Mutating a nanobody against a DUF5611 protein

The target was an archaeal DUF5611 domain-containing protein, or possibly one domain of it: MREYPIKKNHRIDDEMLHSLMKEIFGNVSREGDFLVSSYGSLDVIRVKFSGKNLLVETSSNNKKELYQETISRYNNFIERATGYSAKERKKLLTKI

The starting nanobody, numbered sequentially along its chain: EVQLVESGGGLVQAGGSLRLSCVASGISISNAELAWYRQPPGNERDWVATIDTKGTSYADSVKGRFTVSRDNAKNTLYLQMNSLEPEDTATYYCWDFFNDIWGQGTLVTVSS

The predicted pose of the binder on its target:
Amino acid sequence: MREYPIKKNHRIDDEMLHSLMKEIFGNVSREGDFLVSSYGSLDVIRVKFSGKNLLVETSSNNKKELYQETISRYNNFIERATGYSAKERKKLLTKI
Amino acid sequence: EVQLVESGGGLVQAGGSLRLSCVASGISISNAELAWYRQPPGNERDWVATIDTKGTSYADSVKGRFTVSRDNAKNTLYLQMNSLEPEDTATYYCWDFFNDIWGQGTLVTVSS
Repeated sequence: MREYPIKKNHRIDDEMLHSLMKEIFGNVSREGDFLVSSYGSLDVIRVKFSGKNLLVETSSNNKKELYQETISRYNNFIERATGYSAKERKKLLTKI
Repeated sequence: EVQLVESGGGLVQAGGSLRLSCVASGISISNAELAWYRQPPGNERDWVATIDTKGTSYADSVKGRFTVSRDNAKNTLYLQMNSLEPEDTATYYCWDFFNDIWGQGTLVTVSS
């Protein structure tokens, strides 16, 4: 399970998150507190808010030919959901 | 800084063995999806193997000869390469799927 900080002043609520997942992954459903999609090499993408963070659970099918298109879509989703680019998130991961 | 650093490459005779290491810093590999890729001289980067929480998978060309593993205490991914062939000659890279981070690569040369 991965946790992504949401950028200060980035506005995102439940309805916006739902719409974003439908736009980017082409499908979305609700399972309790989670919104759930599938795309490419990820059979499951489960997402919810956790305080000021986005909490993401995934399950991979390991179809390597789909890796590049999947990570491209996933990074676009995380960037638009959190306001942090992939590059910015790599910097945040190294914070002490 | 988040980094992956490969090592263990070198010159080896056909039929020999070599173990590559990929040391991660700034991230934990314990629940990561990690892969080995290789780039033969003058060619595209080819997938070799993947390890995640469910297990491992391998390219057909390396099945039975290569084994991927990890040591969470050392934050290190390994590629054990046995029965090496000249066509295994390549620069070997490790890759973190979700962070989309590549190492610098380590050169493996297999002589006939």

All structures and binding effects below are model predictions, and experiments might show something different.

Round 1. The nanobody received valine in place of Thr50 in CDR2, and leucine for Phe98 and arginine for Asn99 in CDR3. Thr50 had hydrogen-bonded to target Tyr67, Phe98 had nestled among target Arg2, Leu42, Thr58 and Tyr74, and Asn99 had made a backbone hydrogen bond with target Lys90. The combination was predicted to weaken binding greatly. No reliable binding arrangement emerged, and the loss could not be assigned to any one mutation.

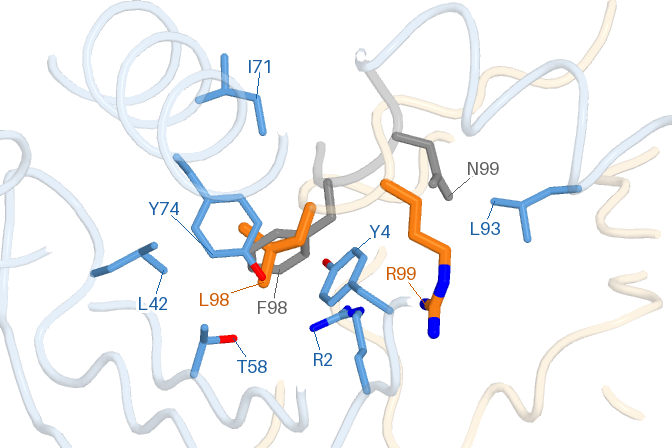
Leucine for Phe98 and arginine for Asn99 near target Arg2, Leu42, Thr58 and Tyr74, with old side chains gray, new ones orange and target residues blue. Dashes in these pictures mark polar contacts in a single prediction; a bond that most other predictions lack is treated as absent in the text.

Round 2. Tyrosine went in place of Phe97, a CDR3 residue resting against Tyr67, Thr70 and Ile71 on a target helix. Predicted affinity was far lower, and the nanobody's position became uncertain. Tyrosine adds only a hydroxyl, so this site probably had little room for an extra polar group.

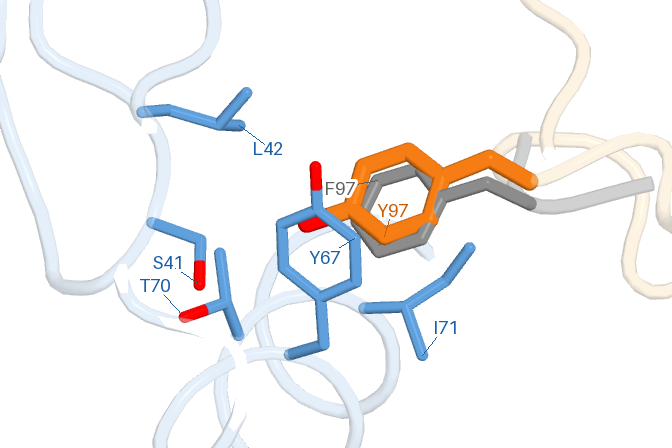
Tyrosine for Phe97 beside target Tyr67, Thr70 and Ile71.

Round 3. Aspartate was tried in place of Ile101, which lay against target Lys90 at the end of CDR3. This was predicted to be damaging. Although an acid might have paired with the lysine, no dependable complex was modelled. Replacing a hydrophobic residue with a second negative charge beside the nanobody's Asp100 may have unsettled the loop.

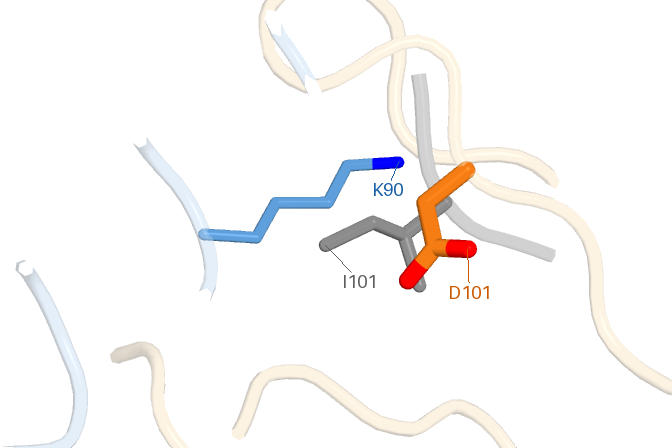
Aspartate for Ile101 beside target Lys90.

Round 4. CDR1 received leucine in place of Glu33, which had only grazed target Ser60, Asn62 and Tyr67. The variant was superior by the score and became the best design so far. Leucine lightly touched Ser60 and Tyr67, while the nanobody's Phe97 gained contact with target Leu42. Removing a charge that had no evident partner may have let the neighboring nonpolar surfaces fit together better.

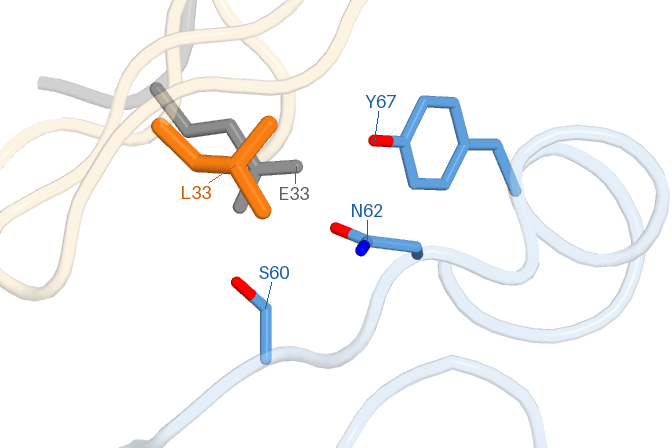
Leucine for Glu33 near target Ser60, Asn62 and Tyr67.

Round 5. The Leu33 design received leucine in place of Thr50, arginine for Asp100 and valine for Ile101. Thr50 had bonded to target Tyr67, Asp100 had brushed target Ile71 and Lys90, and Ile101 had leaned on Lys90. Predicted affinity fell sharply, with no trustworthy placement of the nanobody. As in round 1, the Thr50 hydroxyl was gone, but the accompanying mutations left its importance unresolved.

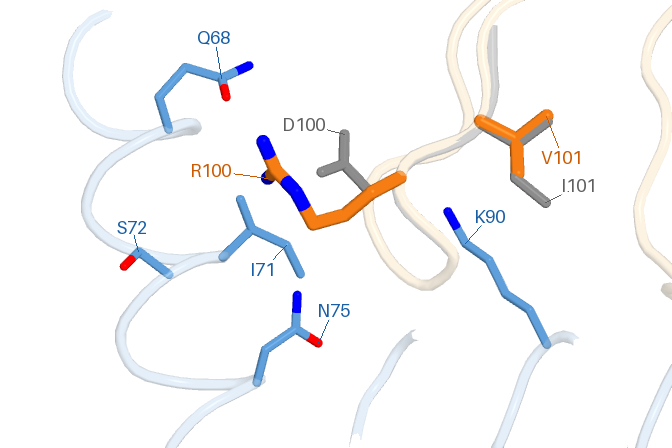
Arginine for Asp100 and valine for Ile101, overlaid on the earlier design's pose near target Ile71, Asn75 and Lys90.

Round 6. Serine was put in place of Trp95, whose rings lay against target Tyr67 at the base of CDR3. The mutation was predicted to be very damaging, and the binding geometry was no longer well defined. Serine was presumably too small to cover the tyrosine or support the loop.

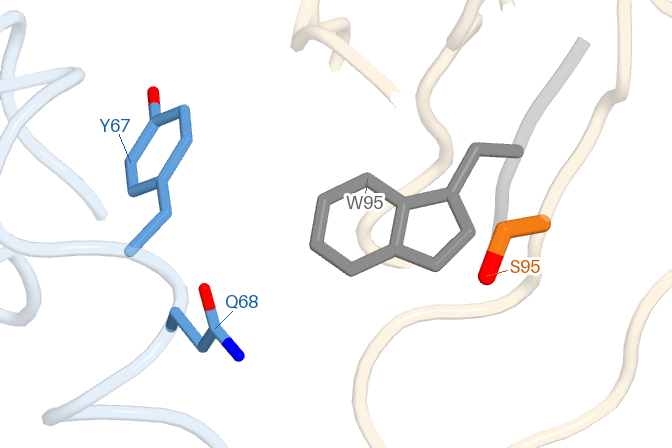
Serine for Trp95 near target Tyr67 and Gln68.

Round 7. Threonine in place of Asp52, a CDR2 residue just reaching target Ser60, was combined with serine for Trp95 and tyrosine for Phe98. Trp95 had covered target Tyr67, and Phe98 had sat among target Arg2, Leu42, Thr58 and Tyr74. The variant was far inferior by the score and had no convincing docking position. Serine at 95 had done similar harm alone, so little could be learned about the other two mutations.

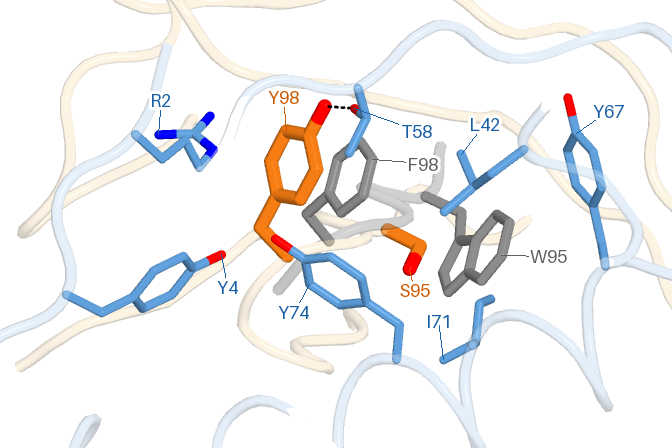
Tyrosine for Phe98 and serine for Trp95 near target Leu42, Thr58, Tyr67 and Tyr74.

Round 8. CDR2 received methionine in place of Lys54, which had hydrogen-bonded to Ser59 on a target strand. This was predicted to weaken binding. Methionine still lay against Ser59, and the nanobody's Ile27 gained contact with target Leu93, but the hydrogen bond disappeared. The added packing apparently did not make up for that polar link.

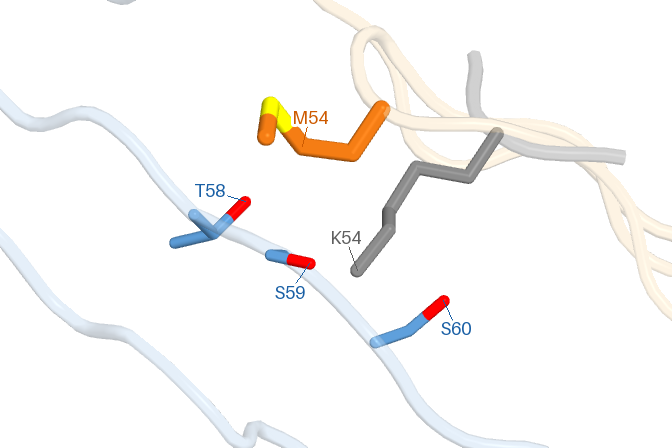
Methionine for Lys54 beside target Thr58, Ser59 and Ser60.

Round 9. Tyrosine in place of Phe98 was tested alone, in the site lined by target Arg2, Leu42, Thr58 and Tyr74. It was predicted to strengthen binding and joined Leu33 in the best design so far. The ring kept those contacts and added a hydrogen bond to Thr58, while the nanobody's Thr50 settled against target Tyr67. Here, unlike at position 97, a hydroxyl seems to have found a partner without disturbing the fit. Round 7 had hidden this benefit.

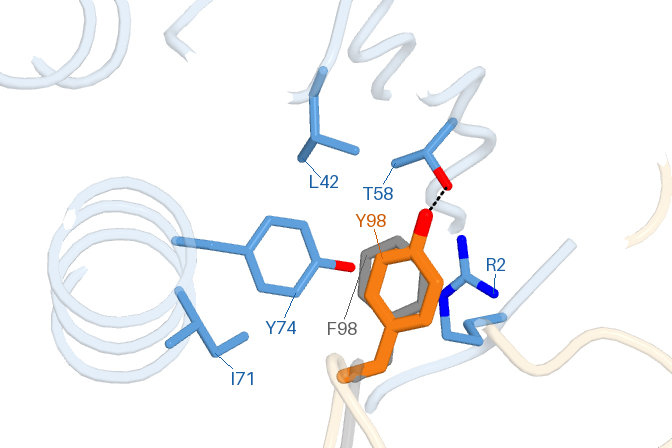
Tyrosine for Phe98 among target Arg2, Leu42, Thr58 and Tyr74.

Round 10. Isoleucine went in place of Phe97, which by then touched target Leu42, Tyr67, Thr70 and Ile71. Predicted affinity was much lower, and the model could not place the nanobody reliably. Hydrophobicity alone was evidently insufficient, perhaps because a short, branched chain cannot span the surface covered by a flat ring.

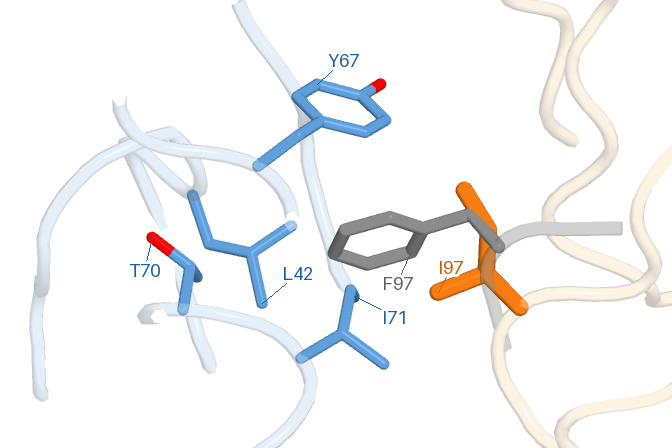
Isoleucine for Phe97 among target Leu42, Tyr67, Thr70 and Ile71.

Round 11. Glycine in place of Ser57 in CDR2 accompanied valine for Phe97 and asparagine for Asp100. Ser57 had skimmed target Asn62, Phe97 had occupied the patch around target Tyr67, and Asp100 had rested on target Ile71. Together they were predicted to be highly damaging and left the complex ill defined. Valine was a likely contributor, given the isoleucine result, but it was not tested alone.

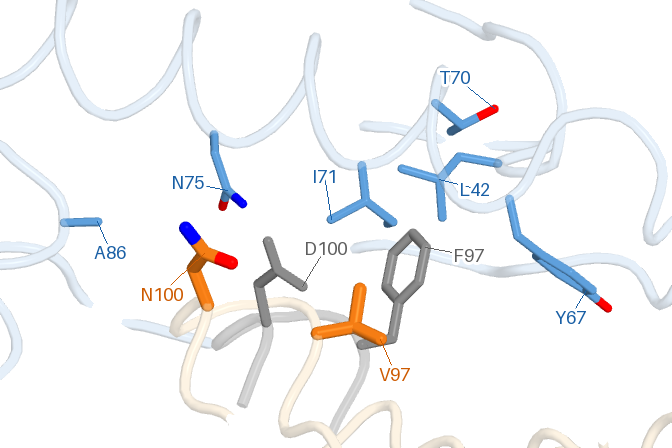
Valine for Phe97 and asparagine for Asp100 near target Leu42, Tyr67, Ile71 and Asn75.

Round 12. Lysine in place of Gly26 in CDR1 came with glutamine for Asn99 and leucine for Ile101. Gly26 had made no lasting target contact, whereas Asn99 had met target Lys90 through a backbone hydrogen bond and Ile101 through packing. Predicted affinity was higher, and all three were carried into the best design so far. Lys26 brushed target Leu93 and Thr94, Gln99 kept the backbone bond, and the nanobody's Trp95 gained contact with target Gln68. Leu101 no longer touched the target steadily, so that contact appeared dispensable. These small shifts did not clearly explain the gain or single out one mutation.

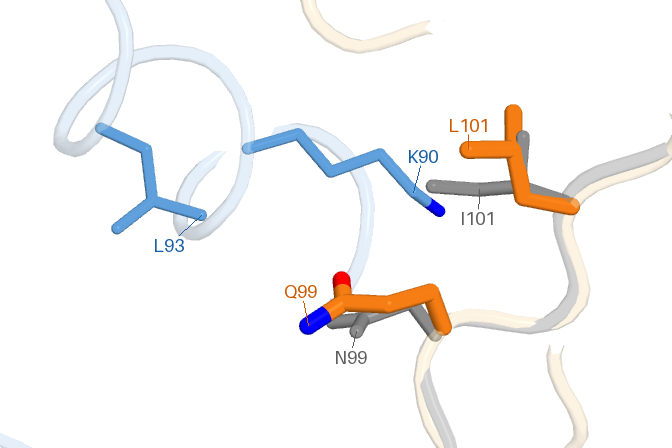
Glutamine for Asn99 and leucine for Ile101 near target Lys90 and Leu93.

Round 13. Methionine was tried in place of Tyr98, which had touched target Arg2, Leu42 and Tyr74 and hydrogen-bonded to target Thr58. The variant was markedly inferior by the score. Methionine still reached Leu42, Thr58 and Tyr74 but lost the hydrogen bond and the Arg2 contact. The nanobody's Asn31 also lost its backbone bond with Arg2, although its Lys54 gained a salt bridge to target Asp43. A rigid ring probably held this region together better than a flexible chain.

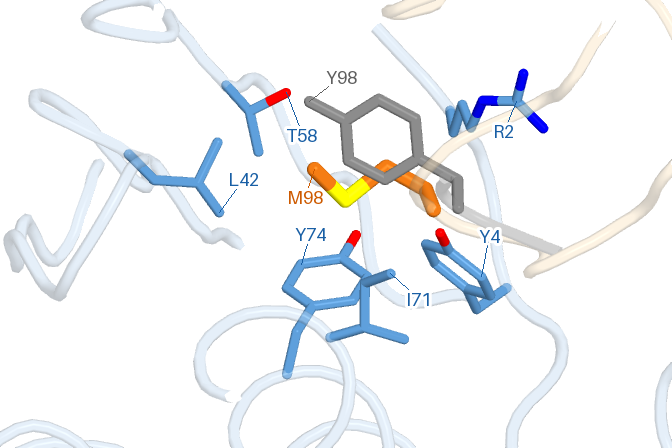
Methionine for Tyr98 among target Arg2, Leu42, Thr58 and Tyr74.

Round 14. Arginine went in place of Phe97, against target Leu42, Tyr67, Thr70 and Ile71. This was predicted to weaken binding severely, and no credible arrangement remained. Burying a charge on this largely nonpolar patch, with no acid among those neighbors, was probably costly.

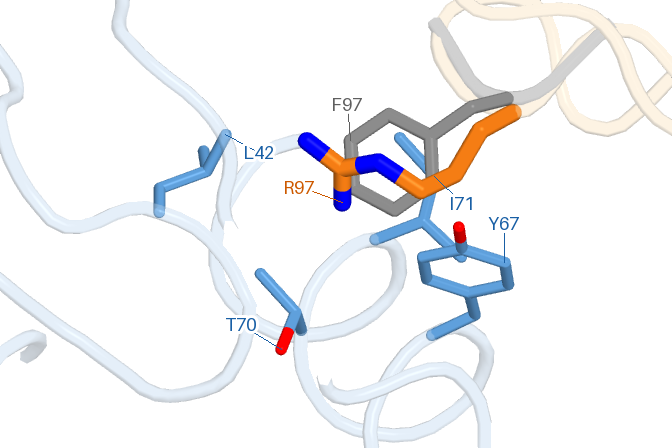
Arginine for Phe97, overlaid on the earlier design's pose among target Leu42, Tyr67, Thr70 and Ile71.

Round 15. Phenylalanine in place of Ile27 in CDR1 was combined with methionine for Leu33 and tryptophan for Phe97. Ile27 had grazed target Leu93, Leu33 had come to rest on target Tyr67, and Phe97 had filled the adjoining patch. Predicted affinity dropped steeply. Phe27 made no persistent contact, and Met33 stayed on Tyr67. Trp97 kept the old contacts, reached target Tyr74 and hydrogen-bonded to the Tyr67 backbone. However, the nanobody's Asp52 lost a hydrogen bond it had formed with target Ser60, and its Tyr98 left target Leu42. The larger ring may have displaced its neighbors, though the other mutations could have contributed.

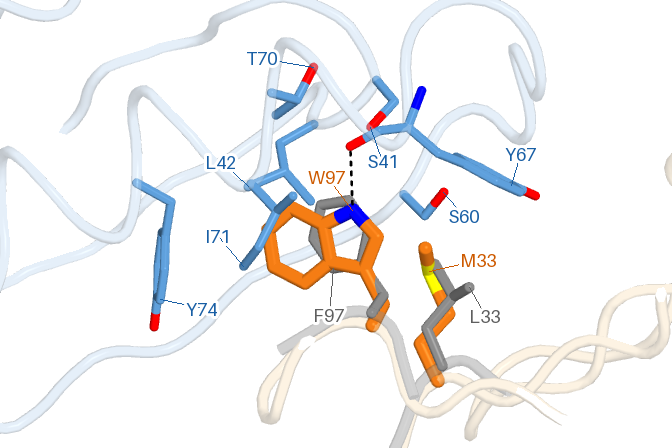
Tryptophan for Phe97 and methionine for Leu33 near target Leu42, Ser60, Tyr67 and Tyr74.

Round 16. Lysine was put in place of Ser57, which had only just reached Asn62 in a target loop. The variant was inferior by the score. Lysine made fuller contact with Asn62, so the contacts alone did not explain the decline.

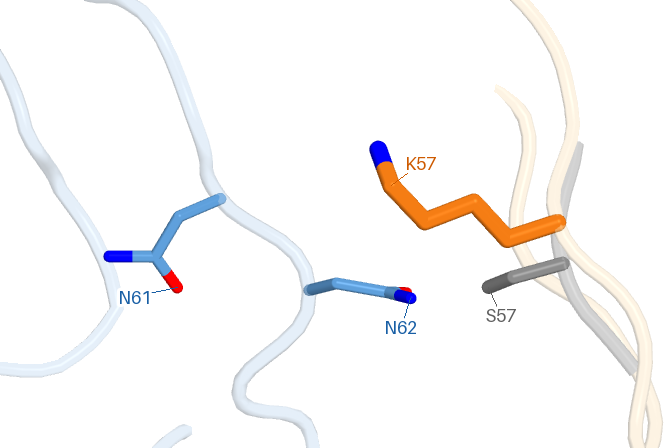
Lysine for Ser57 beside target Asn61 and Asn62.

Round 17. Glutamate in place of Asp52 came with tyrosine for Phe97 and arginine for Tyr98. Asp52 had hydrogen-bonded to target Ser60, while the two rings had covered the surface around target Leu42, Thr58, Tyr67 and Tyr74. The set was predicted to be severely damaging, with no well-supported complex. Tyrosine at 97 had been very costly alone and may have sufficed to cause this.

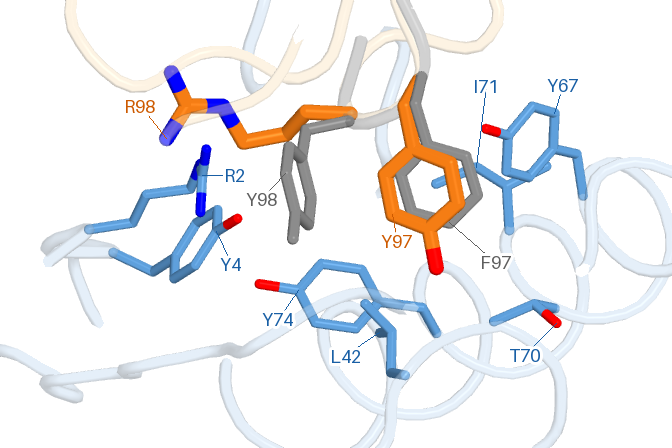
Tyrosine for Phe97 and arginine for Tyr98, overlaid on the earlier design's pose near target Arg2, Leu42, Tyr67 and Tyr74.

Round 18. Methionine was tried in place of Asp100, which lay against target Ile71. Predicted affinity was far lower, and the nanobody could not be positioned with confidence. A hydrophobic neighbor for isoleucine might have seemed suitable, but the aspartate may have been helping to shape CDR3.

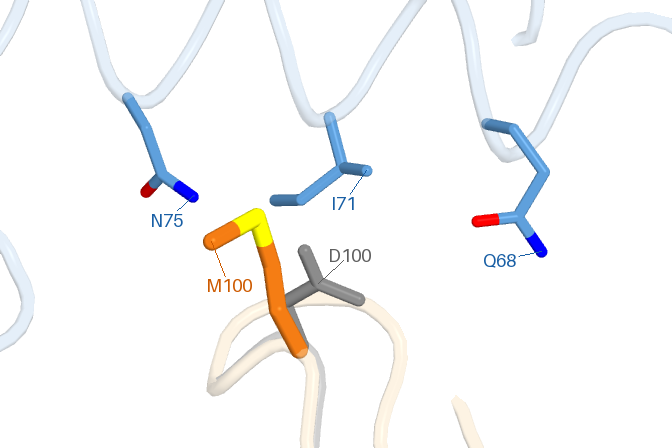
Methionine for Asp100, overlaid on the earlier design's pose near target Gln68, Ile71 and Asn75.

The best design overall came from round 12 and carried Lys26, Leu33, Tyr98, Gln99 and Leu101. It was far superior to the start by the score, although its predicted interface was only moderately confident.

Its sequence was: EVQLVESGGGLVQAGGSLRLSCVASKISISNALLAWYRQPPGNERDWVATIDTKGTSYADSVKGRFTVSRDNAKNTLYLQMNSLEPEDTATYYCWDFYQDLWGQGTLVTVSS

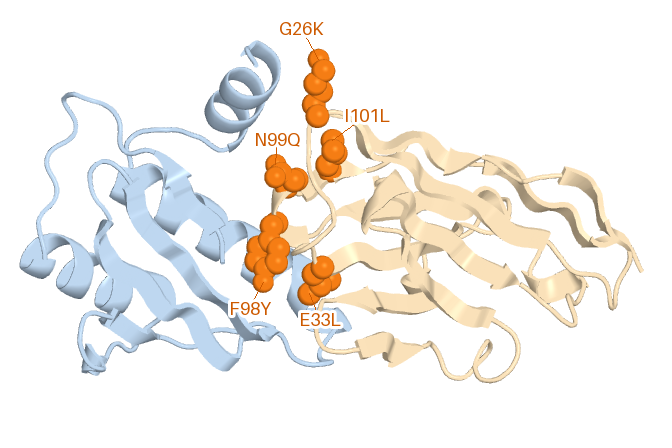
The whole final complex, with the target pale blue, the nanobody pale orange and side chains that differ from the start as orange spheres.

The predictions favored three aromatic residues in the nanobody's CDR3: tryptophan at 95 against target Tyr67 and Gln68, phenylalanine at 97 on target Leu42, Tyr67, Thr70 and Ile71, and tyrosine at 98 bonding to target Thr58 beside Arg2 and Tyr74. Around this core, they preferred leucine to glutamate at 33 and supported keeping Lys54 for target Ser59 and Asp100 beside target Ile71. The nanobody's Thr50 and Asp52 supplied hydrogen bonds to target Tyr67 and Ser60, and position 99 a backbone bond with target Lys90, though none was mutated alone.

The predictions argued against every replacement tried for the nanobody's Phe97, against giving up the rings at 95 or 98, and against lysine at 57, methionine at 100 or an acid at 101. Overall, they favored closely fitted rings edged by hydrogen bonds, and extra contact alone did not reliably raise predicted affinity.